Designing a minibinder against a Haladaptatus DUF7344 protein

The target is a DUF7344 domain-containing protein from unclassified Haladaptatus: MERSSLTEIFRLLGDDRRRRILHAIRARSGPIQIGALVAELVESEGVESRDRIELSLYHNHLPRLSDSGIIEYTFGEDHIVIHELPEPLVSHLLLAEEVDGVRQRR

The starting minibinder is: MSKEQYELIFKMLKKVIKALKALAKGEGTKDEVLDAIGEAYRELQKAGISPEDLDAILDFLELFVDKTDGISKEDKEEIKKALEEYKEELKNQ

Co-folded model of the target and the binder:
């Protein structure tokens, strides 16, 4: 498990779509099919263009998450491999959820 | 980053969120939010949180302000201005 700096953790959490991706990752215990992740993001973001979501995933979010050690993302593969999320990342992701407009109690 | 530092950060951010939600519900004041932010800034500096990390924390606090529904535009702008002033202080250190 890669140790992320505090700055990196909060920068990862600063993007609405990236927080949705992290929630999808946290909800799973195995690899995530990229097509399934795209479909989930399309559904949660309403009428946002699927092509725009997919492009941002490939060019922004997956590379950043991979560089931070959160996932393994290999260009050309149809899935991502999930690493254990650092506890500080998870706890602050859940804090942000309290104000993201979607409150989910467990 | 030590476990104690992460726990202090979480505690301070949670206090700010609580004050924001109270303000949004009409059960608190803008000054209580500003006080919570100021406390977070001072306590995290005292705990040795670097200027770079504190800058990132202040950006994260701004996210809470932007995302909290029920707070007037005027109050949101004033709170965000205070956050920017703290960030400018960090640049001058």

Nothing here is measured; every structure and every effect on binding is a model's prediction.

Problem. The first step swaps binder L to K at position 13 and I to L at position 57. Both old residues rest against target F10. Should this variant be considered a downgrade from the start?

Solution. Yes, a large predicted downgrade, so the start remains the working design. No reliable bound structure emerges. Burying lysine's charge beside an aromatic ring may be costly, though either swap could be responsible.

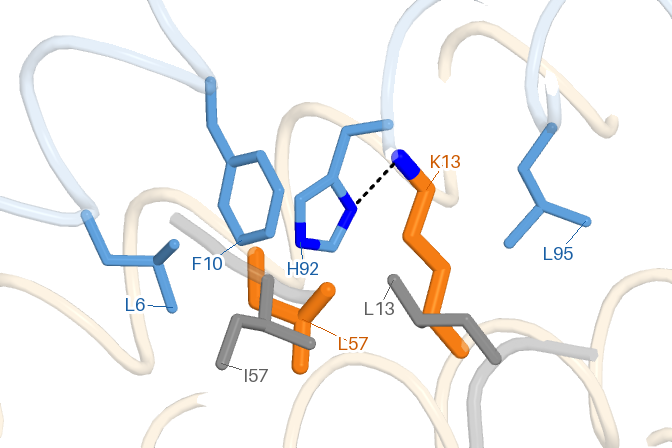
Binder L to K at position 13 and I to L at position 57, with old side chains gray, new ones orange, and target L6, F10, H92 and L95 blue. Each close-up shows one of several predicted models, with close polar atoms joined by dashes; the text follows the consensus of the predictions, so the two can differ.

Problem. Binder M1 touches target L6, and binder D53 hydrogen-bonds to target T7. Does swapping M to W at position 1 and D to M at position 53 help or hurt?

Solution. It hurts in the prediction, and both swaps are dropped. W1 reaches target L6 and P88, M53 meets target L6, and binder D59 gains a salt bridge to target R11. These gains apparently cannot replace the lost hydrogen bonds.

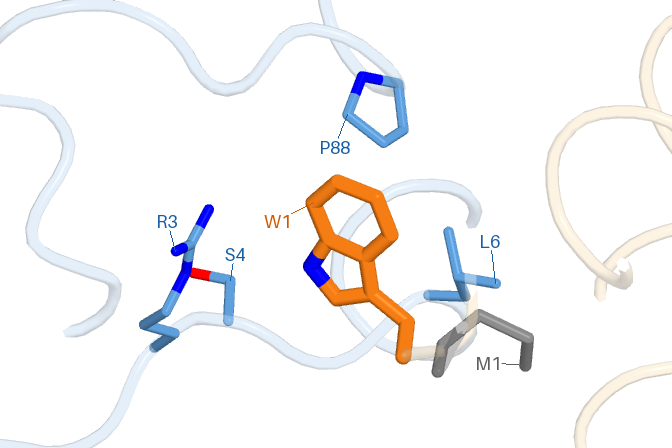
M to W at position 1, with target L6 and P88.

Problem. Take D to E at position 53 and K to F at position 67. Binder D53 bonds to target T7, while binder K67 pairs with target D16, touches V99 and lies near the like-charged R19. Would this variant lose grip?

Solution. Yes, its modelled grip would loosen, so it is set aside. The longer E53 only grazes target T7, and F67 lies against target R19 and D100. Losing the hydrogen bonds, the salt bridge or both is the likely cost.

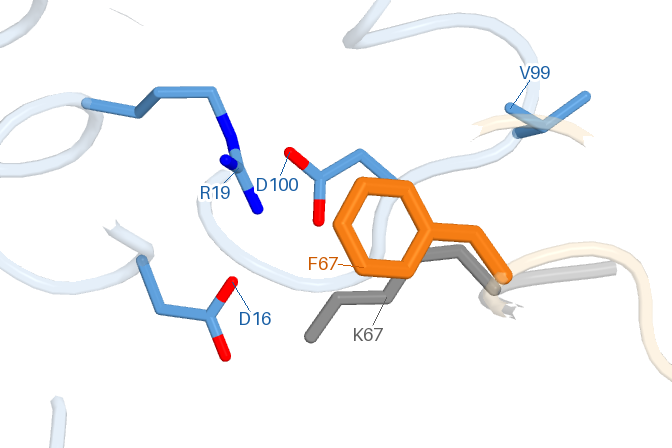
K to F at position 67, with target D16, R19, V99 and D100.

Problem. Binder Y6 leans on target P88, and binder L63 on target R19. May we ask whether Y to F at position 6, with L to D at position 63, reduces the binder's hold?

Solution. Yes, the predicted hold is reduced, and neither swap stays. F6 adds target S91 and H92, while D63 bonds to the target's D16 backbone and pairs with R19. However, binder F60 loses target H92, binder F64 loses target L95, and binder K21 loses its salt bridge to target E98, which may outweigh the gains.

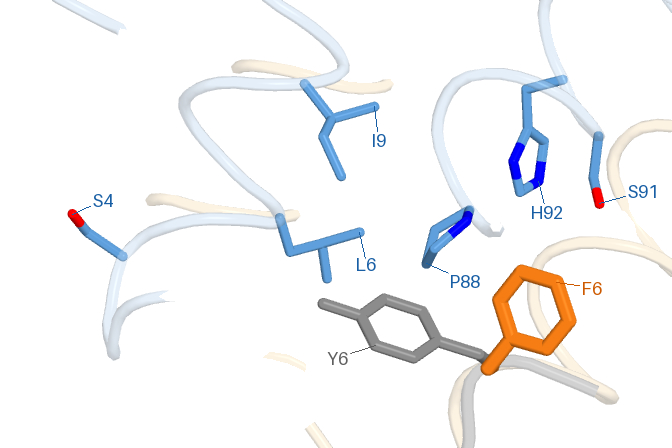
Y to F at position 6, with target P88, S91 and H92.

Problem. On the binder's third helix, E52 brushes target T7 and D59 has no lasting contact. Is E to D at position 52, with D to T at position 59, a downgrade from the working design?

Solution. Yes, a large computed downgrade, and it is discarded. The model finds no convincing placement, which the sparse original contacts do not explain.

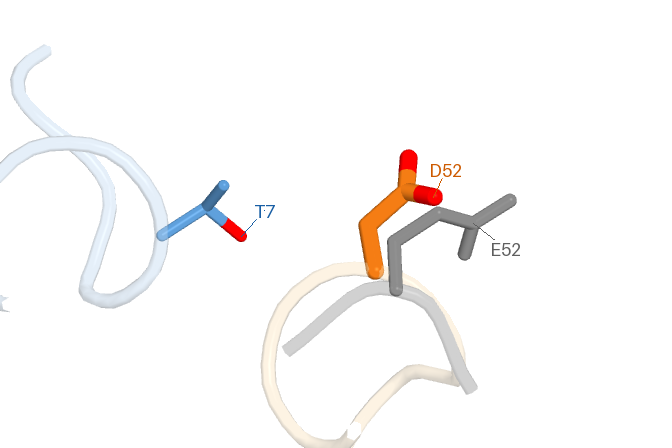
E to D at position 52, with target T7.

Problem. Binder L13 touches target F10, and binder F60 nestles among target F10, L13, H92 and A96. Does L to Y at position 13, with F to D at position 60, help or hurt?

Solution. It is predicted to hurt badly and is not kept. The complex becomes uncertain. Aspartate probably suits this largely nonpolar patch poorly, and tyrosine may crowd its neighbours.

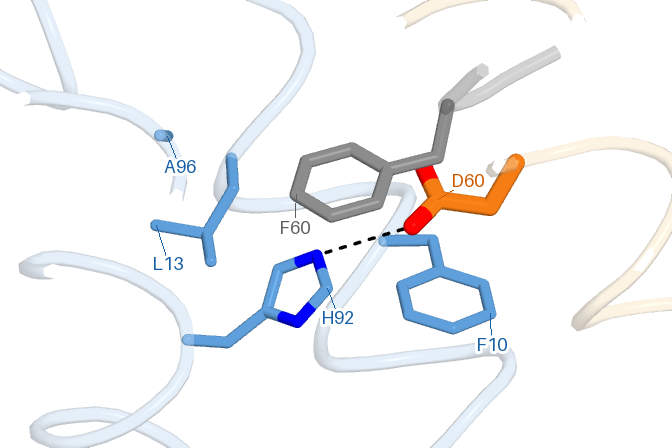
F to D at position 60, with target F10, L13, H92 and A96.

Problem. Binder I9 contacts target L6 and F10, and binder D53 bonds to target T7. With I to T at position 9 and D to L at position 53, would the binder lose grip?

Solution. Yes, its expected grip would loosen, so the working design stands. T9 retains only target F10. L53 touches target L6, T7 and F10, but its side chain cannot hydrogen-bond, suggesting that nonpolar contact is a poor substitute here.

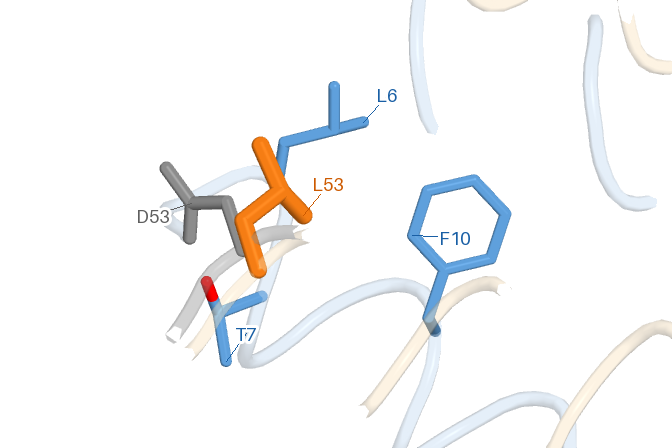
D to L at position 53, with target L6, T7 and F10.

Problem. Binder F10 lies across target S91, H92 and L95, and binder L13 meets the target's own F10. Does F to N at position 10, with L to R at position 13, reduce the hold?

Solution. Yes, the modelled hold is greatly reduced, and both swaps go. No dependable arrangement appears. Asparagine may cover too little surface, and arginine may bury a bulky charge.

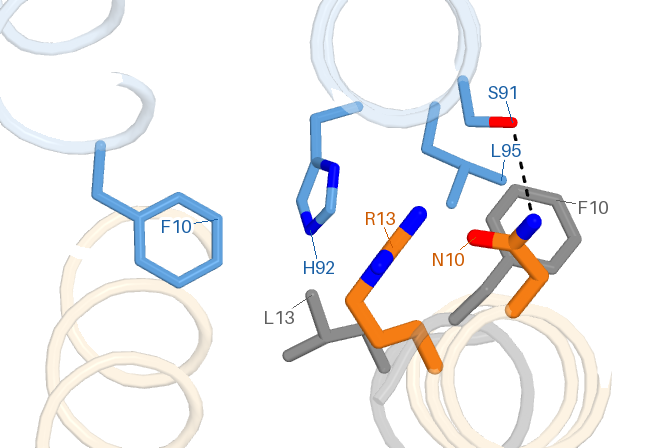
F to N at position 10 and L to R at position 13, with target F10, S91, H92 and L95.

Problem. Binder I9 touches target L6 and F10, and binder L13 shares that target ring. Should I to V at position 9, with L to T at position 13, be considered a downgrade?

Solution. No, a predicted upgrade, and both swaps enter the working design. V9 keeps target F10, while T13 touches and hydrogen-bonds to target H92. Binder K67 also gains a salt bridge to target D100. A small hydroxyl-bearing residue may fit where lysine, tyrosine and arginine are too large, though neither swap is tested alone.

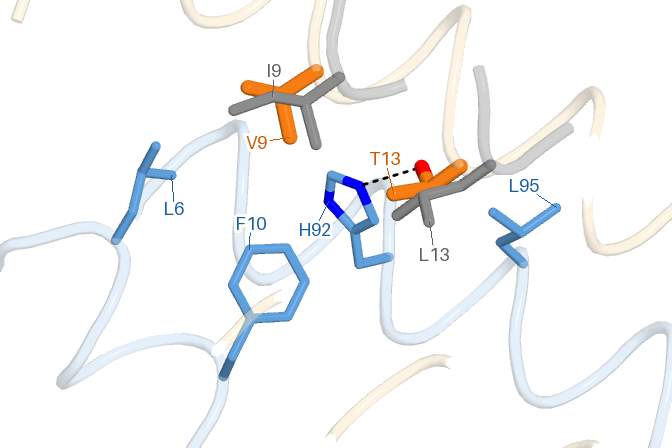
I to V at position 9 and L to T at position 13, with target L6, F10, H92 and L95.

Problem. Binder F10 covers target S91, H92 and L95, and binder I17 also touches that leucine. Does F to V at position 10, with I to E at position 17, help or hurt?

Solution. It hurts greatly in the model and is dropped. V10 reaches only target S91, and E17 sits near the negative target E98. Lost coverage and charge repulsion plausibly both contribute.

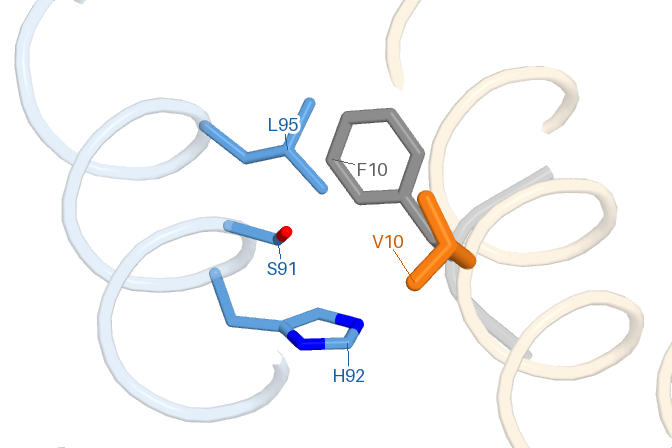
F to V at position 10, with target S91, H92 and L95.

Problem. Binder K21 now only skims target E98, and I49, in a binder loop, grazes target L6. With K to N at position 21 and I to L at position 49, would the binder lose grip?

Solution. No, its predicted grip stays about the same, and the swaps are not adopted. N21 hydrogen-bonds to target E98 and L49 settles against target L6, but binder K67 loses its bridge to target D100, perhaps cancelling the gains.

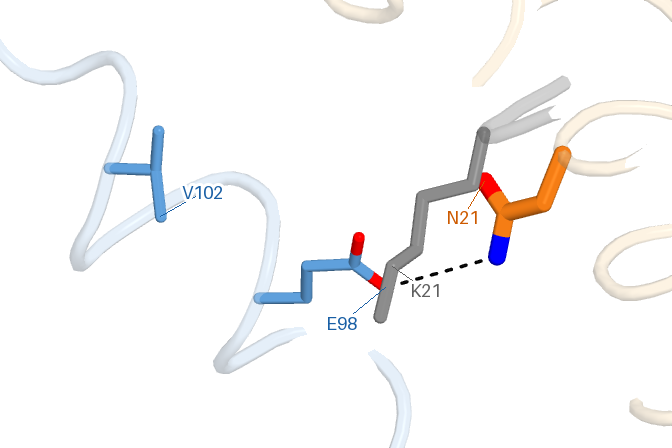
K to N at position 21, with target E98 and V102.

Problem. Binder Y6 rests on target L6 and P88, while binder K21 skims target E98. Might Y to E at position 6, with K to L at position 21, reduce the hold?

Solution. No, the computed hold becomes firmer, and both swaps are carried forward. E6 keeps target P88, and L21 meets target V99. Leucine may usefully extend the nonpolar face of the binder's first helix, although the credit belongs to the pair.

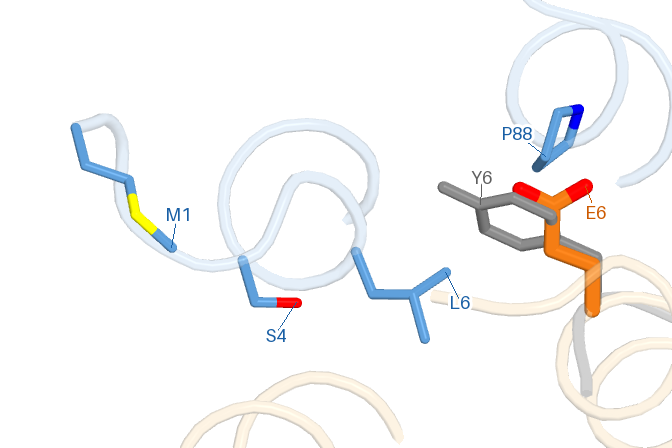
Y to E at position 6, with target L6 and P88.

Problem. Binder F60 contacts target F10, L13 and H92, and binder L63 touches target G14. Is F to Q at position 60, with L to Y at position 63, a downgrade from the working design?

Solution. Yes, a large predicted downgrade, so neither swap stays. Y63 adds hydrogen bonds to target D16 and R19, but Q60 retains only target F10. As with aspartate earlier, a polar residue seems unable to replace the ring.

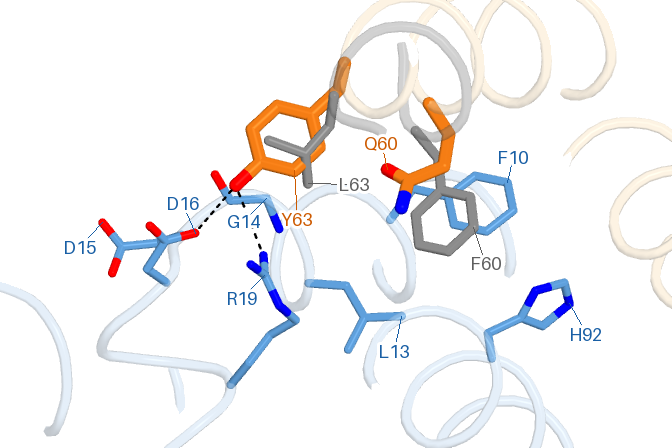
F to Q at position 60 and L to Y at position 63, with target F10, L13, D16, R19 and H92.

Problem. Binder F10 spans target S91, H92 and L95, and binder A56 touches target T7. Does F to M at position 10, with A to P at position 56, help or hurt?

Solution. It is expected to hurt badly and is discarded. No trustworthy complex results. Methionine lacks the ring's flat face, and proline may distort the binder's third helix.

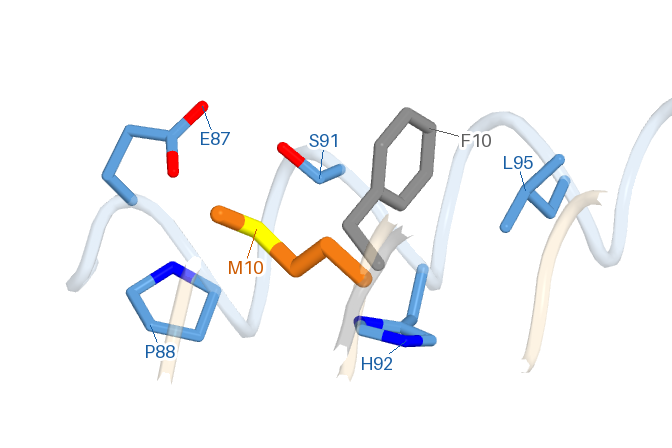
F to M at position 10, with target S91, H92 and L95.

Problem. Binder E6 touches target P88, and binder F64 lies against target A96 and V99. With E to P at position 6 and F to M at position 64, would the binder lose grip?

Solution. No, its modelled grip would tighten, and both swaps join the working design. Each keeps its partners, while binder F60 regains target A96 and binder K67 contacts target R19. Flexible methionine may let neighbours settle closer, and proline is often tolerated near a helix's start. Their separate effects are unknown.

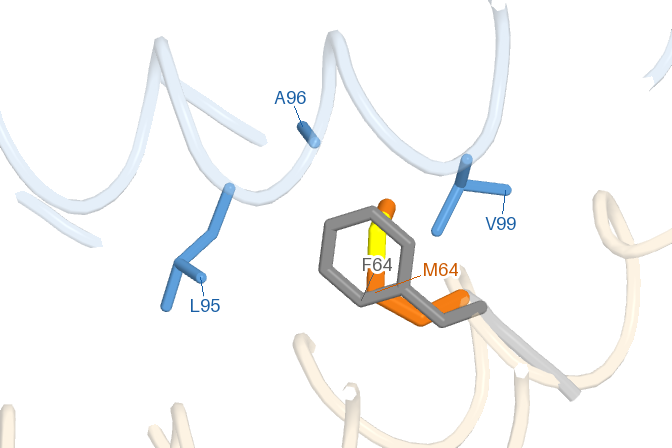
F to M at position 64, with target L95, A96 and V99.

Problem. Neither binder M1 nor E43, on its second helix, now keeps contact with the target. Does M to S at position 1, with E to Q at position 43, reduce the hold?

Solution. No, the predicted hold is essentially unaffected, and the working design is unchanged. The new residues also stay off the target, which probably explains the result.

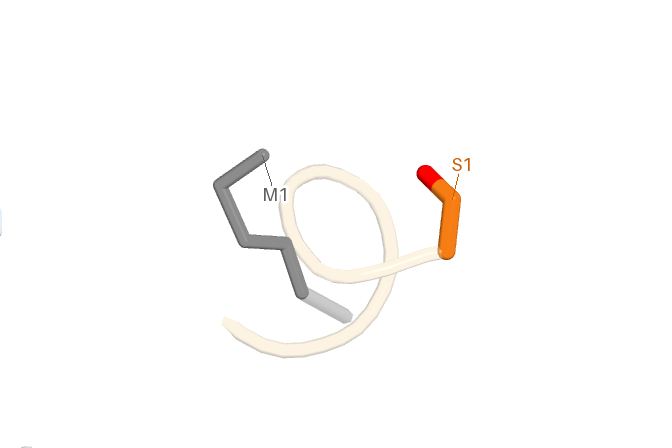
M to S at position 1, with the old binder overlaid on the new pose and no target residue near enough to draw.

Problem. Binder D53 touches target L6 and hydrogen-bonds to target T7, while binder I57 meets target F10. Should D to Y at position 53, with I to E at position 57, be considered a downgrade?

Solution. Yes, a computed downgrade, and it is dropped. Y53 still touches target L6 and E57 target F10, but the bonds to target T7 vanish, as does the bond from binder T13 to target H92. Those losses, and a charge beside the ring, are likely causes.

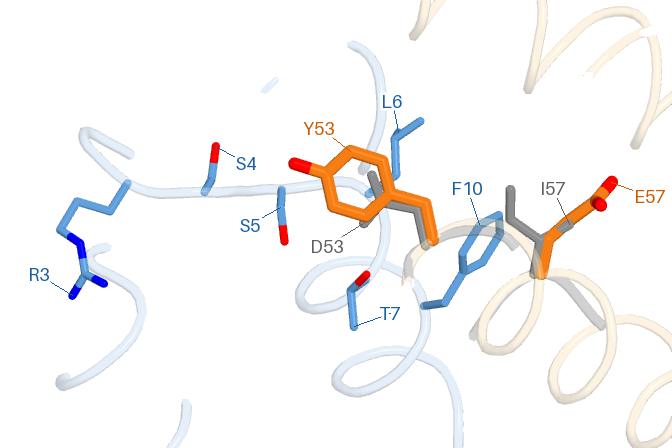
D to Y at position 53 and I to E at position 57, with target L6, T7 and F10.

The best design overall, predicted to be far better than the start, carries P6, V9, T13, L21 and M64: MSKEQPELVFKMTKKVIKALLALAKGEGTKDEVLDAIGEAYRELQKAGISPEDLDAILDFLELMVDKTDGISKEDKEEIKKALEEYKEELKNQ

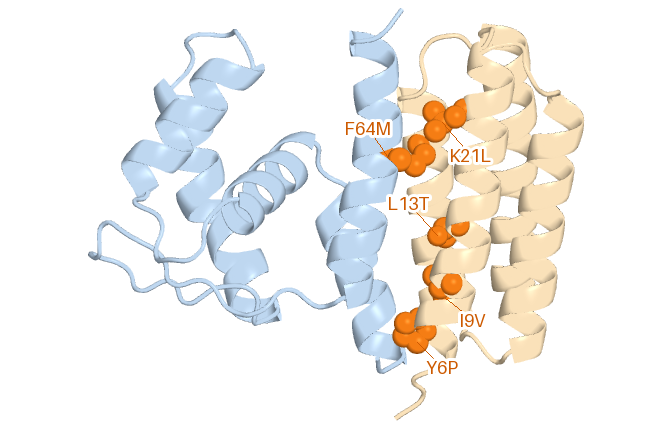
The final complex, with the target pale blue, the binder pale orange and side chains that differ from the start as orange spheres.

The predictions favor a binder whose first and third helices present a mostly nonpolar face, though paired swaps make each preference an inference. At its centre are phenylalanines at position 10, against target S91, H92 and L95, and position 60, against target F10, L13, H92 and A96. Around them, binder V9 and I57 cover target F10, binder I17 meets target L95, binder P6 meets target P88, and binder L21 and M64 share target V99.

The favored polar residues are aspartate at position 53 for target T7, threonine at position 13 for target H92, and lysine at position 67 for target D16 and D100. The predictions argue against replacing either central ring or that aspartate, placing bulky polar residues at position 13, adding negative charge at positions 17 or 57, and putting proline at position 56.